Q: The target is an HPt domain-containing protein from Thermodesulfobacteriota: MTDLSLSDRVEIHVRDFYQLPVEKVAVMLPTFLAVLKNHLNDLETALDGGDLIGIGRVGHTLKGALLNLGLAEIAEIAASIEREGKLGGENFDFTEAVSRLKVELQEIL

The starting nanobody, numbered sequentially along its chain, is: QVQLVESGGALVQPGGSLRLSCAASGFDISGLGVRWYRQAPGKEREWVAGMAYVFNFTSYEDSVKGRFTISRDDARNTVYLQMNSLKPEDTAVYYCNVAYRRDYWGQGTQVTVSS

Here is the predicted structure of the unmutated complex.
């Protein structure tokens, strides 16, 4: 069994789902990854400010972005952040969850 | 319950038009990538069109380019496939699928193009 890198998984998903040629993906993907990185920065800003509503909103945006890249398991971390930000976050470690997102995505950001 | 329901299929003469709908329930389809497939009798399911909302990009199989257009209505939680200049070879059951659940397919909607 051969494990795929995160970058390979994203490329395969985007090519397969939209039937895009390799050269088109190579042009478009860096721009989208830059947008994803900006969303992570926004999440950190909301966390530093203690803005639970903002954390939840950015969590929602990250979840959608990750799903569009085919990264459903990583999107679940963002989904937890969204849910807990909306619920007040009792017993939820946002710093740890954001750190996990950053680790999971470091290969492609 | 999470569902995708295709509708709008009909019998139409060559050159005619149809608009197919892909309505989502149980989840929010807005912002998600969507694709359309079709399956003609005796053939494998083939990709027709895709909408990559976050890339602001749509793509179409060569034989339908210029004739088919994907659009969306967020208020109705629905994506559409406008099919113009229909040909007999477009006869198939049409299915939609979203990036959320790639293994998630409805019953499809039958399009028949015949004289």
């Amino acid at each position: 069994m051969t494990d795929l890198s995160l970058s390979d998984r994203v490329e395969i998903h985007v090519r397969d789902f939209y039937q895009l040629p390799v050269e088109k993906v190579a042009v478009m993907l860096p721009t989208f990854l830059a947008v994803l990185k900006n969303h992570l920065n926004d999440l950190e800003t909301a966390l530093d400010g203690g803005d639970l509503i903002g954390i939840g909103r950015v969590g929602h945006t990250l979840k959608g972005a990750l799903l569009n890249l085919g990264l459903a398991e990583i999107a679940e971390i963002a989904a937890s952040i969204e849910r807990e930000g909306k619920l007040g976050g009792e017993n939820f470690d946002f710093t740890e969850a954001v750190s996990r997102l950053k680790v999971e995505l470091q290969e492609i950001l | 319950q999470v569902q995708l329901v295709e509708s709008g299929g009909a019998l139409v003469q060559p050159g005619g038009s149809l608009r197919l709908s892909c309505a989502a329930s149980g989840f929010d389809i807005s912002g998600l990538g969507v694709r359309w497939y079709r399956q003609a009798p005796g053939k494998e399911r083939e990709w027709v069109a895709g909408m990559a909302y976050v890339f602001n990009f749509t793509s179409y199989e060569d034989s339908v380019k210029g004739r088919f257009t994907i659009s969306r209505d967020d208020a109705r939680n629905t994506v559409y496939l406008q099919m113009n200049s229909l040909k007999p070879e477009d006869t198939a059951v049409y299915y939609c699928n979203v990036a959320y659940r790639r293994d998630y397919w409805g019953q499809g909607t039958q399009v028949t193009v015949s004289s």

A: All structures and outcomes here are computed predictions, not measurements.

Q: What does Gly31Val+Gly50Asp do to the nanobody?

A: It is predicted to bind worse. Originally, CDR1's Gly31 backbone hydrogen-bonds to target Asn68, and CDR2's Gly50 grazes target Tyr18. The candidate cannot be placed reliably, so the cause is unclear.

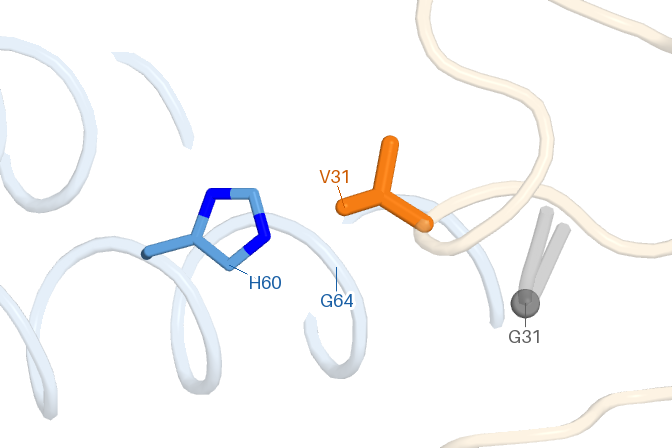
Gly31Val near target His60 and Gly64, with old side chains gray, new ones orange and target residues blue. Here and below, any dashes link polar atoms that lie close in one sampled model; some don't hold up in repeat predictions, and the text doesn't count them.

Q: What about Gly33Tyr in CDR1?

A: Predicted binding is worse. Gly33 makes a backbone hydrogen bond to target Asn68, whereas tyrosine yields no dependable pose. Perhaps the ring is too bulky.

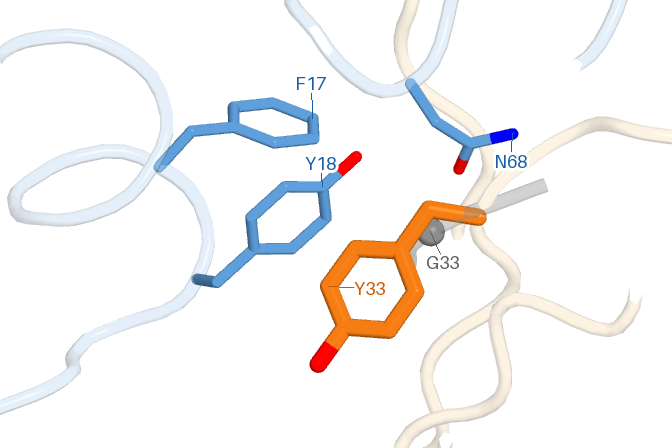
Gly33Tyr with target Phe17, Tyr18 and Asn68.

Q: And Gly33Pro?

A: This candidate is predicted to bind far better and becomes the baseline. Proline trades that hydrogen bond for packing against target Phe17, Leu67 and Asn68. Its compact ring probably fills space while stiffening the loop. The binder's Ser30 also gains a backbone hydrogen bond to target His60.

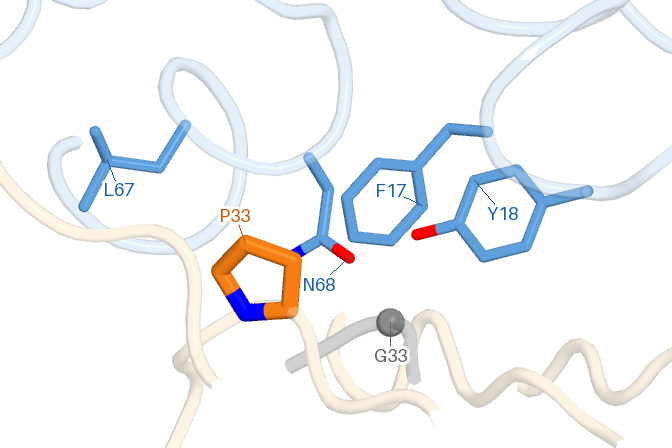
Gly33Pro with target Phe17, Tyr18, Leu67 and Asn68.

Q: How does Pro33Gly+Tyr100Asp compare?

A: It is predicted to bind far worse. Proline's packing disappears, and position 100 in CDR3 keeps target Leu67 but loses Lys63. The binder's Arg101 also loses its salt bridge to target Glu76. Either substitution could be responsible.

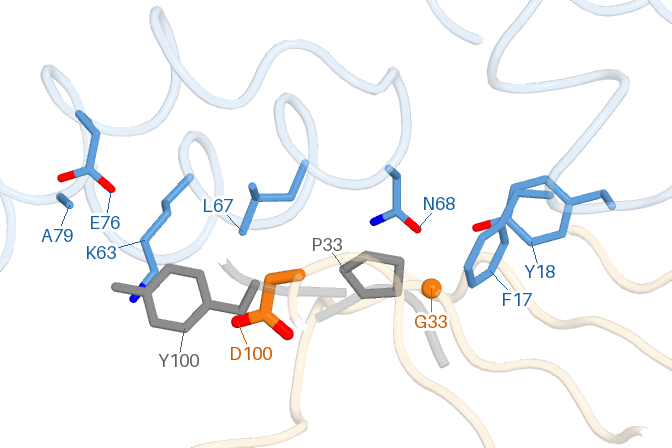
Pro33Gly+Tyr100Asp with target Phe17, Lys63, Leu67 and Asn68.

Q: What happens with Ala52Tyr+Phe55Trp in CDR2?

A: Expected binding is far worse. Ala52 rests against target Tyr18 and Asn68, while Phe55 contacts target Phe32, Val35, Ala65, Asn68 and Leu69. Enlarging both may overcrowd this largely hydrophobic area, though no reliable pose emerges to confirm it.

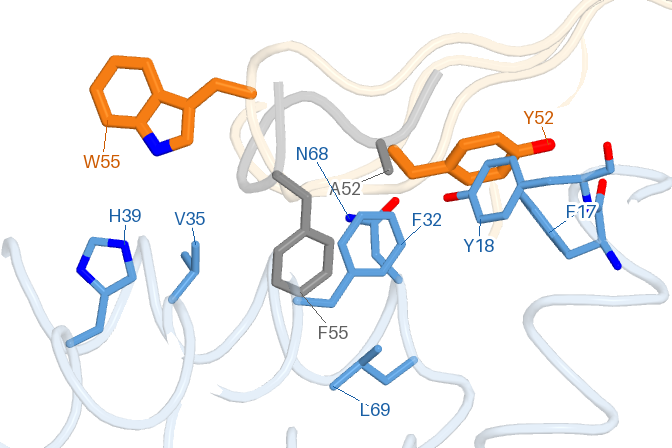
Ala52Tyr+Phe55Trp overlaid on the baseline pose, with target Tyr18, Phe32, Val35 and Asn68.

Q: And Val34Ala+Phe57Ile?

A: The pair is predicted to bind worse. Position 34 in CDR1 only brushes target Phe17 either way. In CDR2, Phe57 spans target Tyr18, Leu20, Met28 and Phe32, but isoleucine reaches just the last two, suggesting that the broad ring is useful.

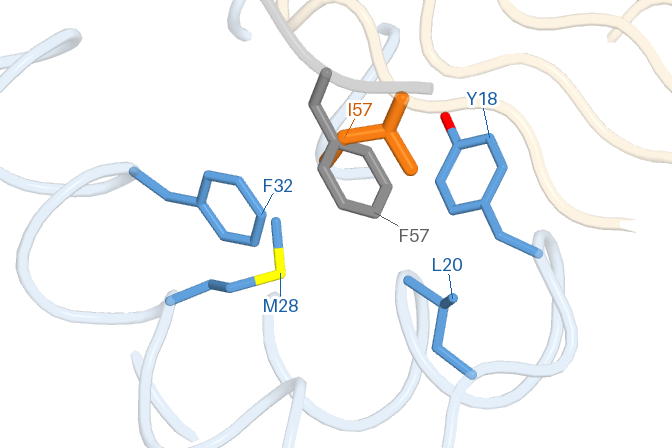
Phe57Ile with target Tyr18, Leu20, Met28 and Phe32.

Q: How does Leu32Phe+Met51Trp fare?

A: Its modelled binding is far worse. Position 32 goes from grazing target Leu67 to packing against it, and position 51 stays marginal beside target Tyr18 and Asn68. The binder's Ser30 loses its bond to target His60, so the added bulk may displace CDR1.

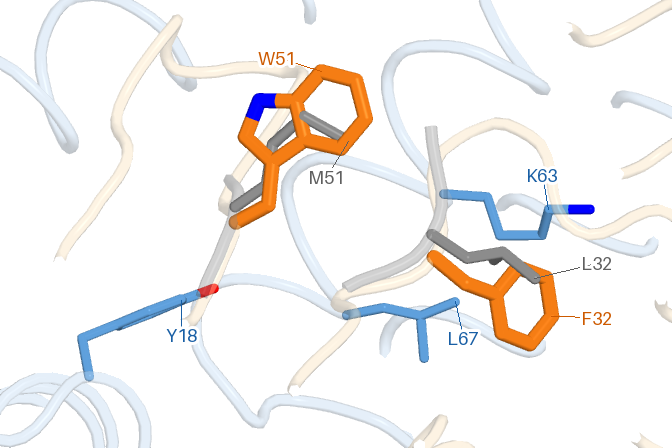
Leu32Phe+Met51Trp with target Tyr18, Lys63 and Leu67.

Q: What about Ala99Tyr+Arg101Phe in CDR3?

A: It is predicted to bind better, and both substitutions join the baseline. Tyr99 keeps alanine's contact with target Phe17 and adds Leu67. Phe101 gives up the salt bridge to target Glu76 but lies across Lys63, Leu67, Ala72, Ala75 and Glu76. The wider packing plausibly outweighs the lost charge pair.

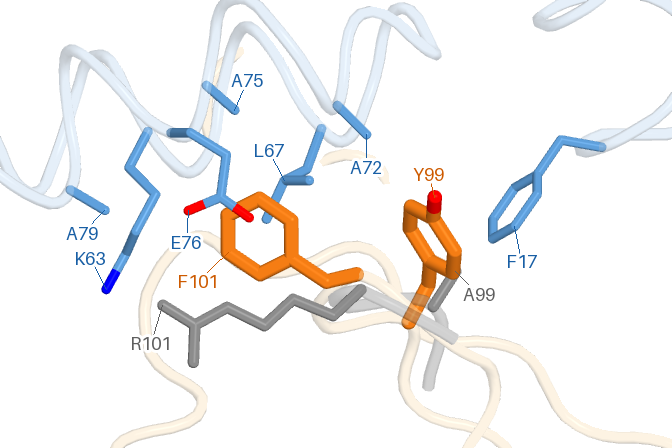
Ala99Tyr+Arg101Phe with target Phe17, Leu67, Ala72, Ala75 and Glu76.

Q: What does Pro33Ser+Gly50Asn do?

A: Predicted binding gets worse. Ser33 hydrogen-bonds to target Tyr18 and Asn68 but lacks proline's Leu67 contact. Asn50 bonds to the backbone of target Tyr18, a residue glycine hardly reached, while framework Trp47 stops packing there. The new bonds may not repay the cost of burying polar groups.

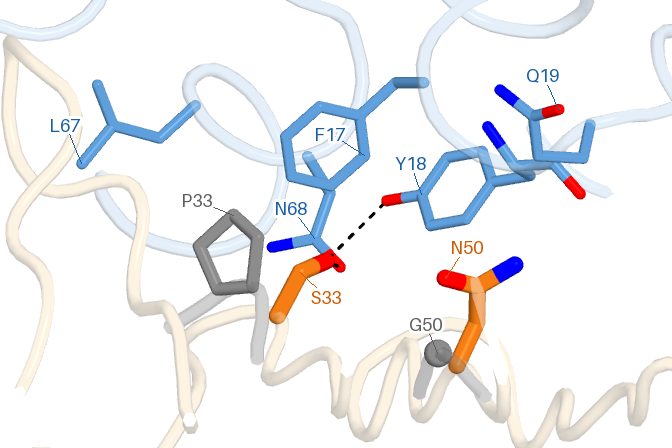
Pro33Ser+Gly50Asn with target Phe17, Tyr18, Leu67 and Asn68.

Q: And Ala52Glu alone?

A: It is predicted to bind worse. Glutamate retains alanine's packing against target Tyr18 and Asn68 and adds a hydrogen bond to Asn68, so the contacts do not explain the result. Partly burying a charge is one possible cost.

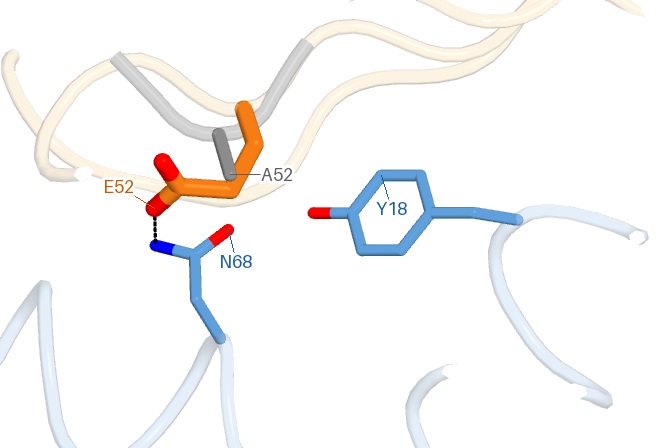
Ala52Glu with target Tyr18 and Asn68.

Q: How about Val34Thr+Tyr100Asp?

A: This pair is predicted to bind better and is carried forward. Asp100 replaces tyrosine's packing on target Lys63 and Leu67 with a salt bridge to Lys63. Thr34 skims target Tyr18, where valine had no steady contact, and the binder's Asp28 gains a hydrogen bond to target His60. The salt bridge, absent from the earlier Asp100 candidate, is a likely contributor, although threonine may help too.

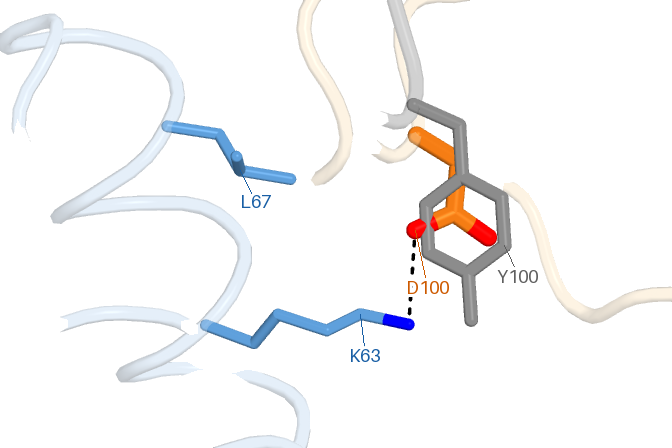
Tyr100Asp with target Lys63 and Leu67.

Q: What comes of Met51Tyr+Val54Phe in CDR2?

A: Binding is expected to be worse. Position 51 loses its backbone hydrogen bond to target Tyr18, and position 54 shifts from target Ala65 to His39, Thr61 and Gly64. The binder's Ala52 also leaves target Asn68, suggesting that the rings unseat the loop.

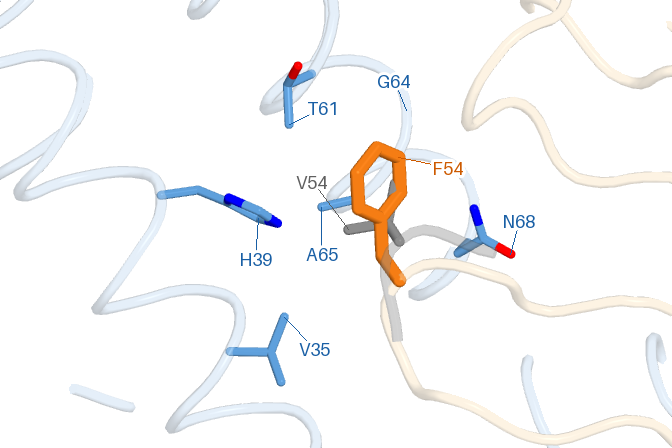
Val54Phe with target His39, Thr61, Gly64 and Ala65.

Q: And Pro33Thr+Phe101Leu?

A: That candidate is predicted to bind far worse. Threonine, like serine, hydrogen-bonds to target Tyr18 and Asn68 but loses Leu67. Leu101 keeps only target Leu67 from phenylalanine's broad patch. Both packing losses could matter, as could CDR1's lost hydrogen bonds to target His60.

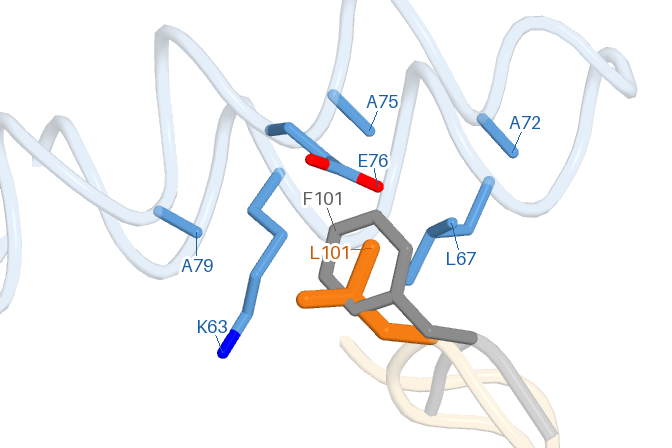
Phe101Leu with target Lys63, Leu67, Ala72, Ala75, Glu76 and Ala79.

Q: What about Gly31Pro+Phe101Tyr?

A: Far worse binding is predicted. Tyr101 preserves phenylalanine's contacts except target Ala79. Gly31 lightly touches target Gly64, Ala65 and Asn68, whereas proline presses on His60, which loses hydrogen bonds from the binder's Asp28 and Ser30. A distorted CDR1 or a poorly accommodated hydroxyl could explain it.

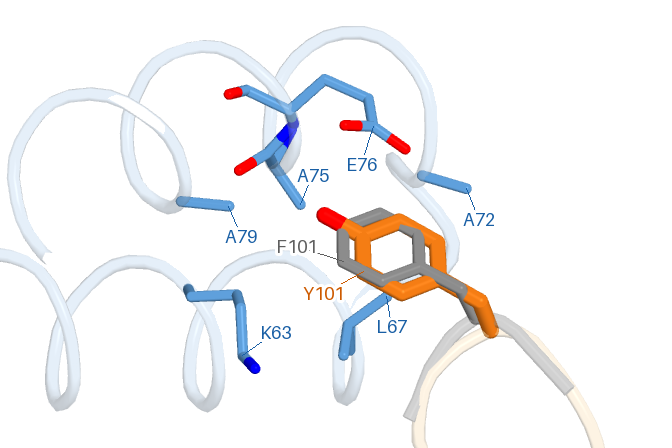
Phe101Tyr with target Lys63, Leu67, Glu76 and Ala79.

Q: How does Leu32Gly+Val54Leu compare?

A: It is predicted to bind worse. Leu54 extends from target Ala65 to Thr61 and Gly64, but Gly32 drops leucine's light contacts with target Lys63 and Leu67. The binder's Asp28 loses a bond to target His60, possibly because glycine loosens CDR1.

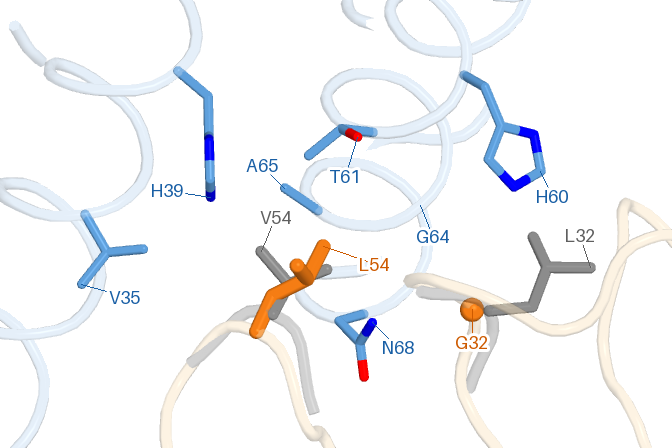
Leu32Gly+Val54Leu with target His60, Thr61, Gly64 and Ala65.

Q: And Ala52Ser+Tyr99Lys?

A: Modelled binding is worse. Ser52 stays against target Tyr18 but swaps packing on Asn68 for a hydrogen bond. Lys99 retains target Phe17 and loses Leu67. Both bring polar groups to places that seem to prefer nonpolar contact.

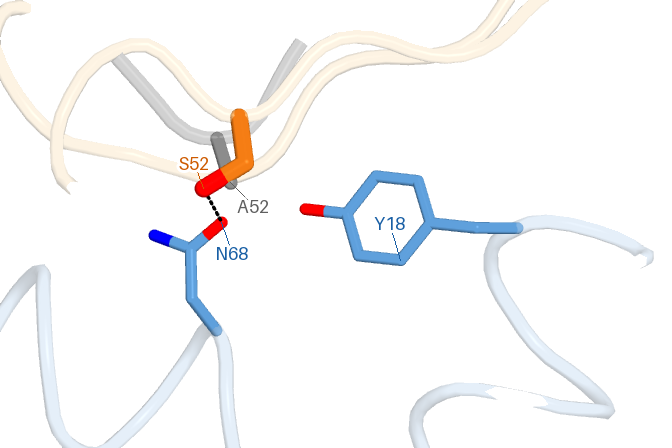
Ala52Ser with target Tyr18 and Asn68.

Q: What does Pro33Leu+Phe55Asp do?

A: It is predicted to bind far worse. Leu33 contacts target Phe17 and Tyr18 but gives up Leu67 and Asn68. Asp55 makes no lasting contact, abandoning the patch around target Phe32, Val35 and Leu69. A carboxylate probably suits that hydrophobic surface poorly, though its effect is not isolated.

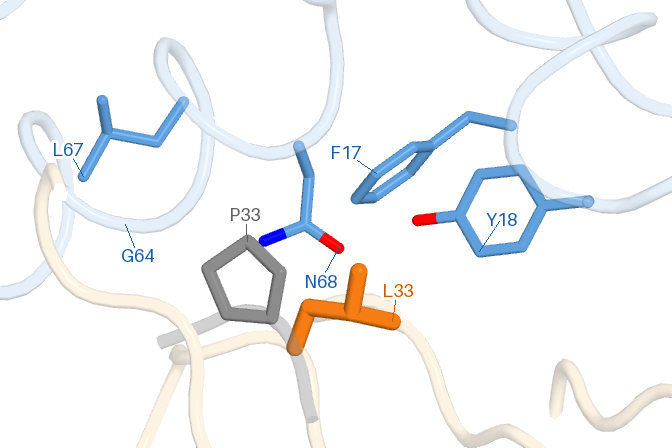
Pro33Leu with target Phe17, Tyr18, Leu67 and Asn68.

Q: And Asp100Gly?

A: The prediction is worse binding. Glycine loses the salt bridge to target Lys63 and merely grazes Leu67, while the binder's Asp28 loses contacts with target His60. This single substitution supports a contribution from aspartate itself.

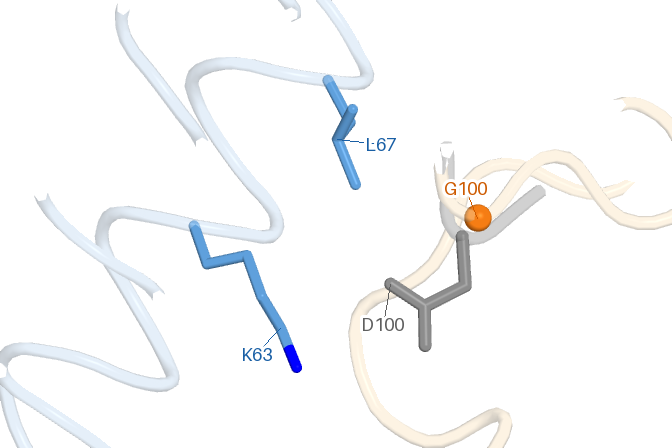
Asp100Gly with target Lys63 and Leu67.

Q: Which design is best overall?

A: The baseline carrying Gly33Pro+Val34Thr+Ala99Tyr+Tyr100Asp+Arg101Phe is predicted to bind far better than the start, with a confidently modelled interface. Its sequence is: QVQLVESGGALVQPGGSLRLSCAASGFDISGLPTRWYRQAPGKEREWVAGMAYVFNFTSYEDSVKGRFTISRDDARNTVYLQMNSLKPEDTAVYYCNVYDFRDYWGQGTQVTVSS

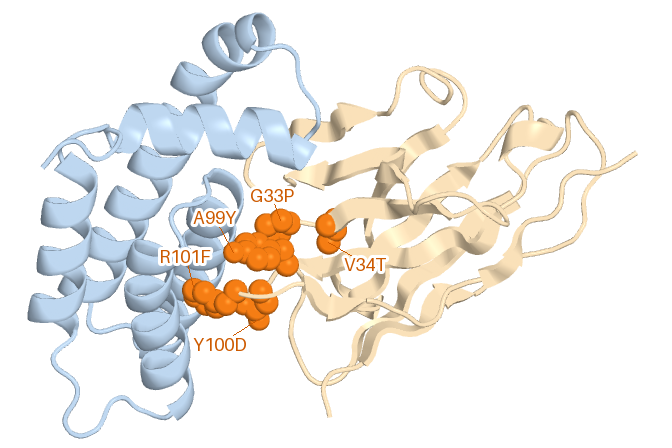
The final complex, with the target pale blue, the binder pale orange and the substituted side chains as orange spheres.

Q: What does this target want from a binder?

A: The predictions favor close packing on its helices. The clearest preference is proline at binder position 33, against target Phe17, Leu67 and Asn68. Aromatic rings cover the surrounding surface: binder Phe55 and Phe57 around target Phe32, Tyr99 on target Phe17 and Leu67, and Phe101 on the patch from target Lys63 to Ala79. Most evidence for these rings comes from paired substitutions.

They also favor a small, nonpolar residue at binder position 52, aspartate at 100 facing target Lys63, and a CDR1 shape that lets Asp28 and Ser30 hydrogen-bond to target His60.

They argue against extra bulk at binder positions 31, 32 and 50 to 52, enlarging Val54, or replacing the interface rings at 55, 57, 99 and 101 with aliphatic or charged groups. Candidates that add side-chain hydrogen-bonding groups beside target Tyr18 and Asn68, at binder positions 33, 50 or 52, are consistently predicted to bind worse.